# An antibody Fv against a bacterial phage-related protein

The target, a phage-related protein from bacteria: MKKFAFINDAAEREYKELPKEIQQDFGVSLKAIQENKKPFLHITPLKSIGVGVIELKINGSPAFRCVYIAKFMNTVIVLHSFKKTTNQVDKQAMKTLTQRYKELQVEISKIKKNN

The starting Fv: VH: EVQLVESGGGLVQPGGSLRLSCAASGFTLDFSIMNWVRQAPGKGLEWVGEILIGIGFDTTHYAESVKGRFTISRDDSKNSLYLQMNSLKTEDTAVYYCARFGRNYDSDSQRRDGLAPWGQGTTVTVSS VL: DIVMTQTPLSLSVTPGQPASISCKSSQSFLNSYAKRYLNWVLQKPGQSPQRLIYEVSNRDSGVPDRFSGSGSGTDFTLKISRVEAEDVGVYYCMQSIKPSTFGQGTKLEIK

Here is the predicted structure of the unmutated complex.
């Protein structure tokens, strides 16, 4: 079973600020991913951010998103969680994801140098 | 088949402490949203607090009347929820219920928000 | 905290007649997402509470179709089209947004 982590404290705070049922629904799918099973929620690859970056989707009014990557360090890593409201919100979310993906790549590079 | 059973109620003096237990069967507490609700004699239902059992973390919230005195926790190995009650007051005298919020993540594809199931309750009496 | 106010607090009904219970919240439930947290609970005499209606209008498993919930915004209603003896108890509306709160309860009795 894979480990679980948030990329940073901000990612953890964002997730915990989601409505409680949304946290529950994302959590069930993230657990399935830890077990190498198909998540229950619909997904979309975010290729523009990086290979293996995947968005979990809860649709509705409002809709919610939780973006993870599970290809490194035997760990499911949540990069960003957010409420989807407008295209402007999507632009900010993509900017945040790009930055956090770079942070992840830096951390992976440090681990490889020390090993 | 899904059941909640409370225990640990009793008589305690003001300022005392008591720990209530809620044993879950028919589902695991993983990713559950669990609640404590109380009912004073002859009175209505009063929410006490909740625990959202997340992936690698728990989040708790409490009614203002119990904040700082009551703590919700859980034990995965016993599939049980706890309510630690400290600095008890006569106003805490009630039947205490545990209840699950939301759908069963294992067996129910439909959302059914609200509190179900409920336990049978355990009685706490705070009296000199 | 969101205050839930029920009216009436007590209701005496002849069997076969309709009953209606009003619940008003101190804050609005305007969007469809917030509806997830508006529920009705029944406590029959000597029993634990039980979920009756979830998400404003959905009957829980085993709840007869004579029960119906409706409403939006701040105003919500539970209706019983024809009251039966087994419907005796205390009815609570509740919200579970933050923190969870219950109405005062409405005691339903048979005349």
């Amino acid at each position: 079973m894979k480990k679980f982590a948030f990329i940073n404290d901000a990612a953890e705070r964002e997730y915990k600020e989601l409505p409680k049922e949304i946290q529950q629904d994302f959590g069930v799918s993230l657990k399935a991913i830890q077990e190498n099973k198909k998540p229950f929620l619909h997904i979309t690859p975010l290729k523009s951010i990086g290979v293996g970056v995947i968005e979990l989707k809860i649709n509705g009014s409002p809709a919610f998103r939780c973006v993870y990557i599970a290809k490194f360090m035997n760990t499911v890593i949540v990069l960003h969680s957010f409420k989807k409201t407008t295209n402007q919100v999507d632009k900010q979310a993509m900017k945040t994801l790009t930055q956090r993906y770079k942070e992840l790549q830096v951390e992976i590079s440090k681990i490889k140098k020390n090993n | 088949e899904v059941q909640l059973v409370e225990s640990g109620g009793g008589l305690v003096q003001p300022g005392g402490s008591l720990r209530l237990s809620c044993a879950a069967s028919g589902f695991t507490l993983d990713f559950s949203i669990m609640n404590w609700v109380r009912q004073a004699p002859g009175k209505g239902l009063e929410w006490v607090g909740e625990i959202l059992i997340g992936i690698g973390f728990d989040t708790t919230h409490y009614a203002e009347s119990v904040k700082g005195r009551f703590t919700i926790s859980r034990d995965d190995s016993k599939n049980s929820l706890y309510l630690q009650m400290n600095s008890l007051k006569t106003e805490d005298t009630a039947v205490y219920y545990c209840a699950r919020f939301g759908r069963n993540y294992d067996s129910d594809s439909q959302r059914r928000d609200g509190l179900a199931p409920w336990g049978q309750g355990t009685t706490v009496t705070v009296s000199s | 905290d969101i205050v839930m106010t029920q009216t009436p607090l007590s209701l005496s009904v002849t069997p076969g007649q309709p009953a209606s219970i009003s619940c008003k919240s101190s804050q609005s439930f305007l969007n469809s997402y917030a509806k997830r947290y508006l529920n009705w609970v029944l406590q029959k005499p000597g029993q634990s509470p039980q979920r009756l209606i979830y998400e404003v209008s959905n009957r829980d498993s085993g709840v007869p179709d004579r029960f119906s919930g409706s409403g939006s915004g701040t105003d919500f209603t539970l209706k019983i089209s024809r009251v039966e003896a087994e419907d005796v108890g205390v009815y609570y509306c509740m919200q579970s947004i933050k923190p969870s709160t219950f109405g005062q309860g409405t005691k339903l009795e048979i005349k």

Numbering runs sequentially along each chain. Antibody residues are marked heavy or light, and all others belong to the target. Structures and outcomes alike were computed, with nothing measured in a laboratory.

The site centred on a helical stretch of the target from K20 to Q34. At the start, heavy E50 formed a salt bridge with K20, heavy F31 lay against G27, V28 and K31, and CDR-H2 reached the aromatic residues F4, F6 and Y15. Heavy R103 paired with D25, while CDR-L1 met the loop containing S61 and P62.

## Along the central helix

The first candidate, heavy F101E/light S96R, was predicted to destabilize the complex. Both original residues had met K20, heavy F101 in CDR-H3 by packing and light S96 in CDR-L3 through a backbone hydrogen bond. The edited Fv could not be placed reliably, so its contacts were unknown. An arginine beside a lysine might be repelled, but neither edit could be blamed alone. The start remained the working design.

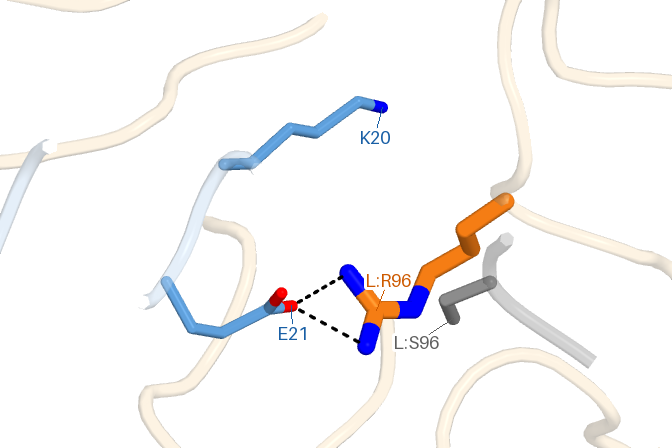
Light S96R is shown near target K20 and E21, with the old side chain gray, the new one orange and target residues blue. Here and below, any dashes link polar atoms that lie close in one sampled model; only those that persist from model to model count as bonds in the text.

Heavy F31W/S32R, in CDR-H1, left expected affinity about the same. Heavy W31 kept G27, adding a hydrogen bond to its backbone, and packed against F4 and Y15 in place of V28 and K31. Heavy R32, like the serine, only grazed the target. Elsewhere, heavy D30 gained a salt bridge to K31, while heavy I55 lost L30 and Q34. Gains and losses may have cancelled, and the pair was not kept.

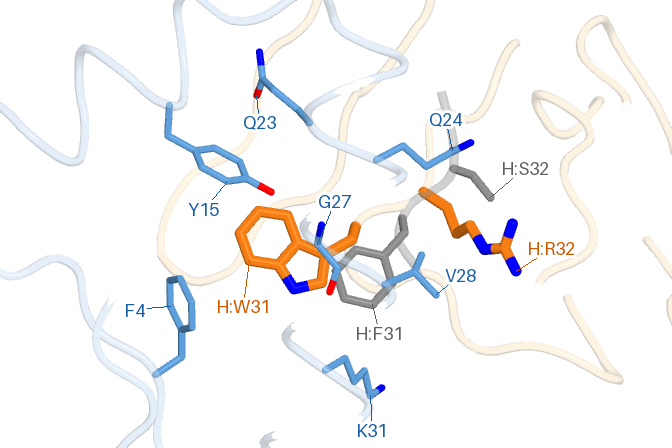
Heavy F31W/S32R is shown with target F4, Y15, Q24, G27, V28 and K31.

With heavy R103K in CDR-H3, predicted stability was essentially unchanged. The lysine gave up the salt bridge to D25 and made a backbone hydrogen bond to Q24. Heavy Y105 picked up a hydrogen bond to D25, which may have compensated. The working design retained arginine.

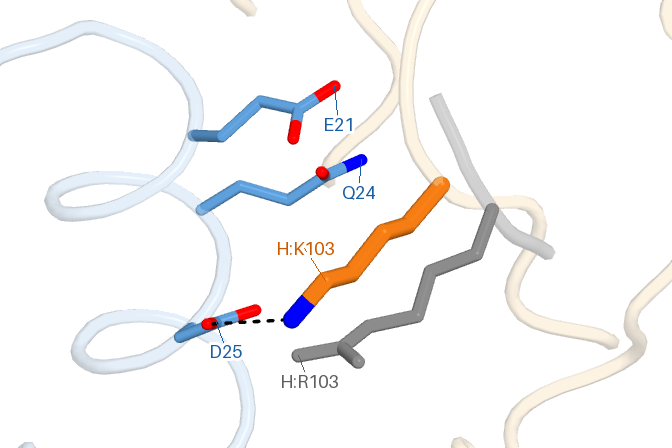
Heavy R103K appears beside target E21, Q24 and D25.

## CDR-H2 and the base of CDR-H3

Heavy F57Y, in CDR-H2, was expected to enhance affinity. The phenylalanine had rested against F6, Y15 and K16. Tyrosine kept the latter two and added a hydrogen bond to Q23, suggesting that its hydroxyl found a polar partner while the ring continued to pack. Heavy Y105 also gained a hydrogen bond to D25. This candidate became the working design.

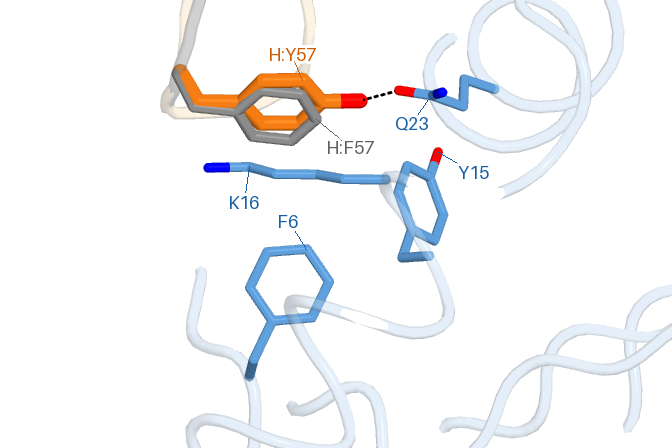
Heavy F57Y is shown among target F6, Y15, K16 and Q23.

At the base of CDR-H3, heavy L115T was predicted to stabilize the complex and was carried forward. Neither side chain made a consistent contact with the target. Elsewhere, heavy F101 lost K20, light Y33 lost E21 and F64, and light E55 came near the similarly charged E21. These changes did not explain the gain, though an indirect effect on loop shape was possible.

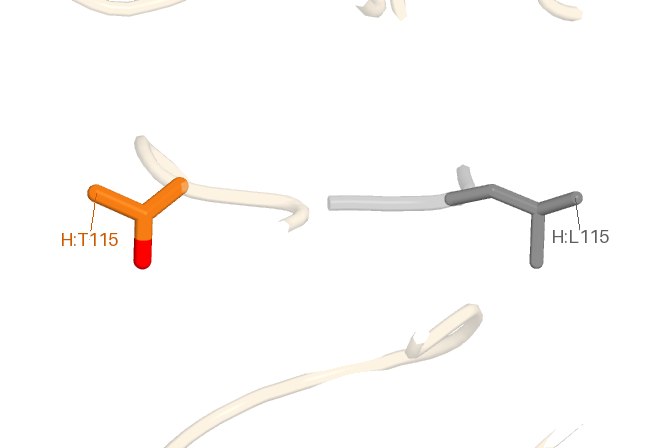
Heavy L115T is shown with the old binder laid onto the new pose and no target residue close enough to draw.

Heavy L52Q, in CDR-H2, was expected to reduce affinity sharply. Leucine had packed against K20 and Q23. Glutamine still lay against K20 but exchanged the Q23 packing for a hydrogen bond. Even polar target residues offer nonpolar surface along their carbon chains, and the new bond probably did not repay the cost of removing an amide from water.

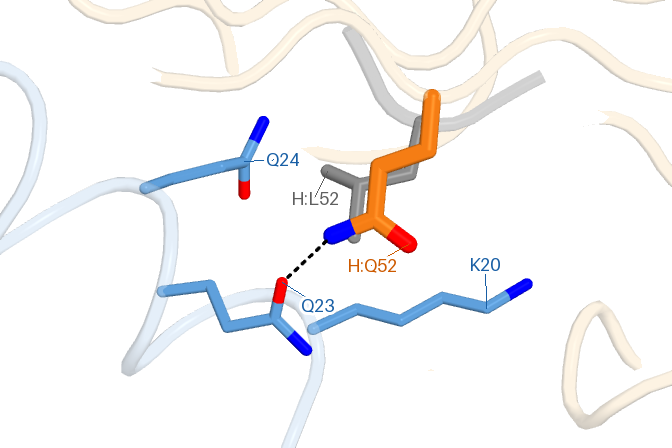
Heavy L52Q appears with target K20, Q23 and Q24.

## The light-chain loops and CDR-H3

Light Y33N, in CDR-L1, was predicted to destabilize the complex. In the working design, the tyrosine rested on P62, whereas asparagine only brushed S61, P62 and F64. Aromatic rings pack well against proline, and the small amide probably could not replace that surface.

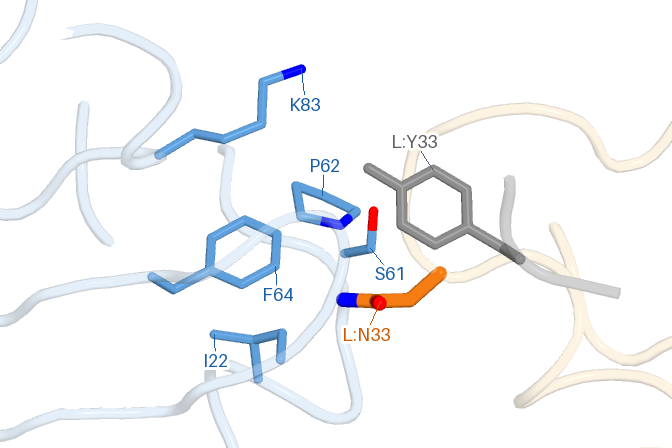
Light Y33N is shown near target I22, S61, P62 and F64.

The candidate carrying heavy R111L in CDR-H3 had reduced expected affinity. By this stage the arginine lay against F40, while leucine found no lasting target contact. Arginine's reach and flat guanidinium group may have suited the aromatic ring. A more hydrophobic side chain offers little if it cannot reach its partner.

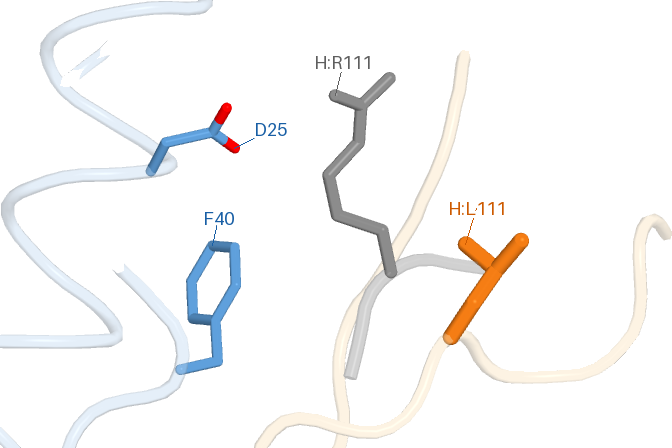
Heavy R111L appears with target D25 and F40.

Light S96G, in CDR-L3, made little difference to predicted stability and was not adopted. Glycine preserved the backbone hydrogen bond to K20, which suggested that the serine side chain contributed little here.

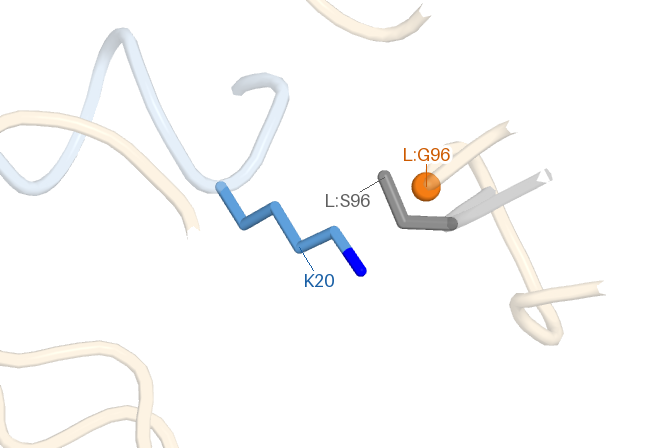
Light S96G is shown beside target K20.

Together, heavy R111Q/light Y33W were expected to reduce affinity. Heavy Q111 lost F40, while light W33 spread over I22, I58, P62 and F64 and hydrogen-bonded to the P62 backbone. D25 gained salt bridges to heavy R112 and light R36 but lost its bond to heavy Y105. The loss of F40 echoed heavy R111L and was a plausible cause, although the tryptophan was never tested alone.

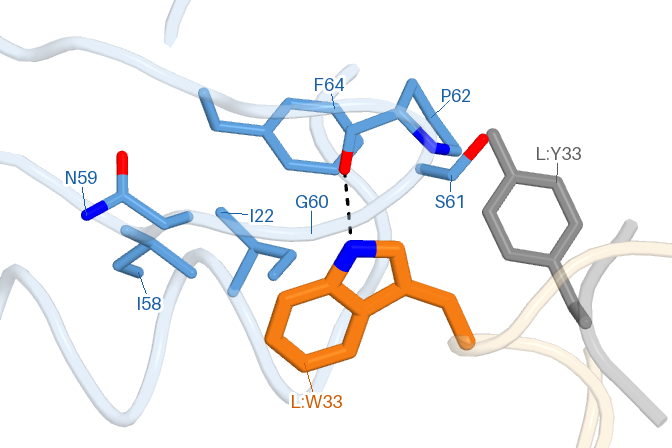
Light Y33W is shown among target I22, I58, P62 and F64.

Heavy R103Y/Q110L, both in CDR-H3, was predicted to destabilize the complex. In the working design, heavy R103 formed salt bridges with both E21 and D25. Tyrosine packed against Q24 and hydrogen-bonded to D25, while heavy Y105 lost its own bond to that aspartate. Heavy L110 settled against F40, which glutamine had only skimmed. Since lysine had been tolerated at heavy 103, losing the positive charge was a reasonable explanation, but the paired edits left it uncertain.

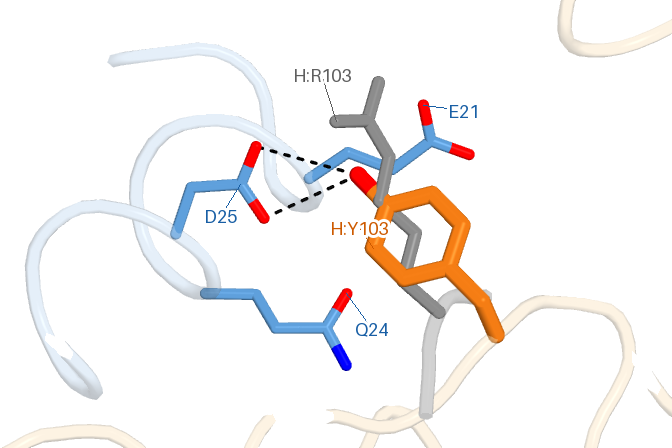
Heavy R103Y appears next to target E21, Q24 and D25.

## The surface around target F4, Y15 and Q23

Heavy S32Y/Y57Q, spanning CDR-H1 and CDR-H2, was expected to reduce affinity greatly. Heavy Y32 remained at the fringe of Q24, as serine had been, but heavy Q57 lost the packing against Y15 and K16 and the hydrogen bond to Q23. The Fv also shifted, with heavy F31 leaving G27 and K31. Removing the ring at heavy 57 seemed the likelier cause, though added bulk at heavy 32 could have contributed.

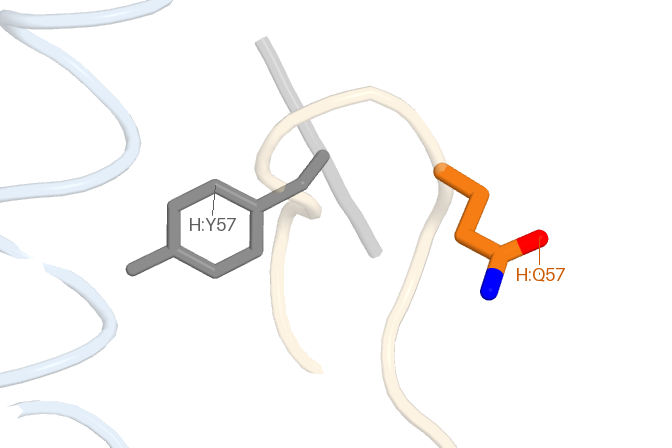
Heavy Y57Q is shown with the old binder overlaid on the new pose and no target residue near enough to draw.

Heavy I55W, in CDR-H2, was predicted to destabilize the complex severely. Isoleucine had occupied a largely nonpolar patch formed by F4, Y15, G27 and L30. Tryptophan touched the same residues and added a hydrogen bond to Q34, so its own contacts did not explain the drop. Neighbouring heavy Y57 lost Y15, however, hinting that the larger side chain crowded the site.

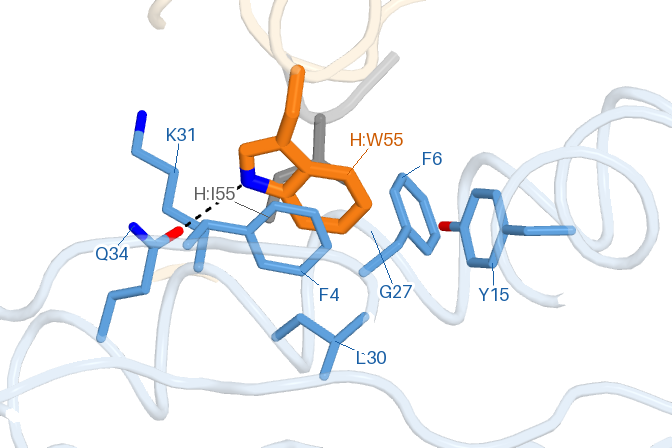
Heavy I55W is shown among target F4, Y15, G27, L30 and Q34.

For heavy L52D, a large reduction in affinity was expected. No dependable pose emerged to compare with leucine's packing against K20 and Q23. Aspartate might seem a natural partner for K20, but this result and heavy L52Q together suggested that the position needed a nonpolar side chain.

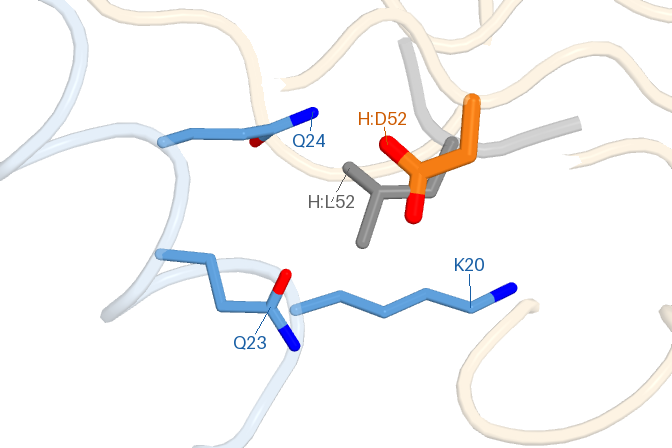
Heavy L52D appears with target K20, Q23 and Q24.

Heavy I55R was predicted to destabilize the complex strongly. Arginine kept F4 and hydrogen-bonded to Q34, but lost Y15, G27 and L30. Both larger replacements had thus reached Q34 and still fared far worse, implying that the patch preferred a compact hydrophobic residue.

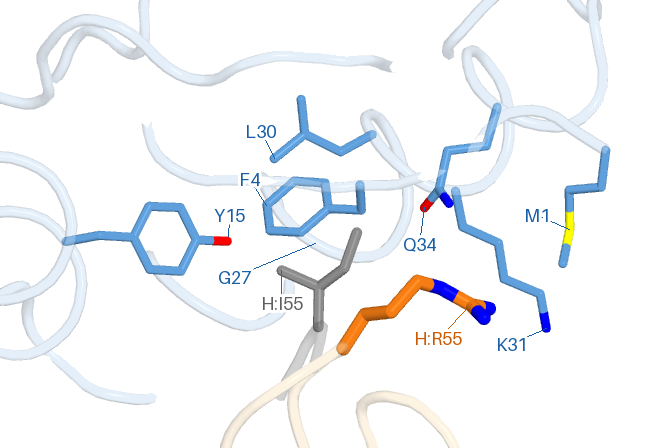
Heavy I55R is shown near target F4, Y15, G27, L30 and Q34.

## The two ends of the central helix

Heavy S109W/light R36V, in CDR-H3 and CDR-L1, was expected to enhance affinity and entered the working design. Heavy S109 had scarcely reached V28 and F40. Tryptophan lay across V28, K31 and A32 and hydrogen-bonded to E35. Light R36, by then only marginally in touch with E21 and I22, became a valine with no consistent contact, and light Y33 regained F64. Covering the helix with a broad ring that can also donate a hydrogen bond plausibly helped, but no candidate separated the two edits.

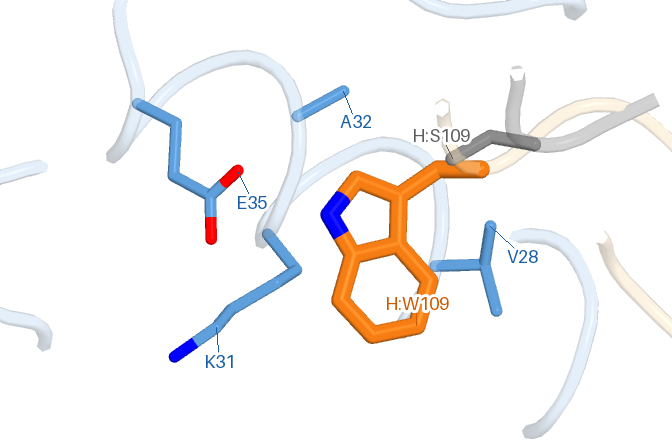
Heavy S109W is shown with target V28, K31, A32 and E35.

## The whole interface

The best design overall carried heavy F57Y/S109W/L115T and light R36V, and was predicted to form a far more stable complex than the start, with a confidently modelled interface.

Its sequence: VH: EVQLVESGGGLVQPGGSLRLSCAASGFTLDFSIMNWVRQAPGKGLEWVGEILIGIGYDTTHYAESVKGRFTISRDDSKNSLYLQMNSLKTEDTAVYYCARFGRNYDSDWQRRDGTAPWGQGTTVTVSS VL: DIVMTQTPLSLSVTPGQPASISCKSSQSFLNSYAKVYLNWVLQKPGQSPQRLIYEVSNRDSGVPDRFSGSGSGTDFTLKISRVEAEDVGVYYCMQSIKPSTFGQGTKLEIK

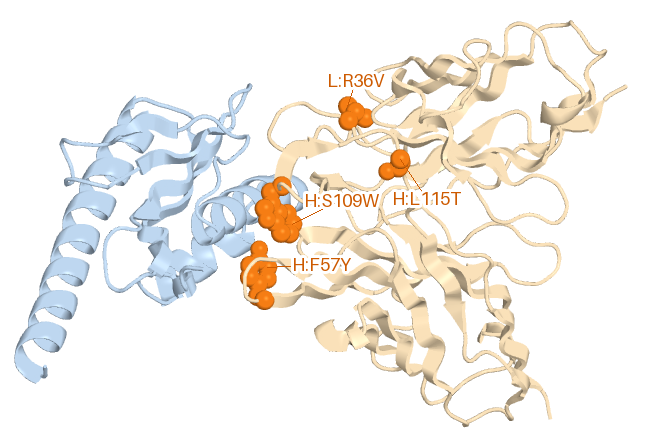
The final complex is shown with the target pale blue, the binder pale orange and the side chains that differ from the start as orange spheres.

For this target, the predictions favored a closely fitted CDR-H2: leucine at heavy 52 against K20 and Q23, isoleucine at heavy 55 on the patch around F4 and L30, and tyrosine at heavy 57 to combine ring packing with a bond to Q23. Along the helix, they supported an aromatic residue at heavy 31 and a positive one at heavy 103 near D25. Heavy E50 paired with K20 and heavy Y105 bonded to D25, though neither was varied.

At the edges, the predictions favored arginine at heavy 111 against F40, tyrosine at light 33 against P62, and a small residue at light 96, whose backbone met K20. Tryptophan at heavy 109 was favored in combination with valine at light 36, and threonine at heavy 115 helped without a direct contact. The changes to avoid were polar residues at heavy 52, bulky or charged ones at heavy 55, shorter side chains at heavy 111 or light 33, and probably losing the ring at heavy 57 or the charge at heavy 103. An added hydrogen bond appeared useful chiefly when the surrounding packing was preserved.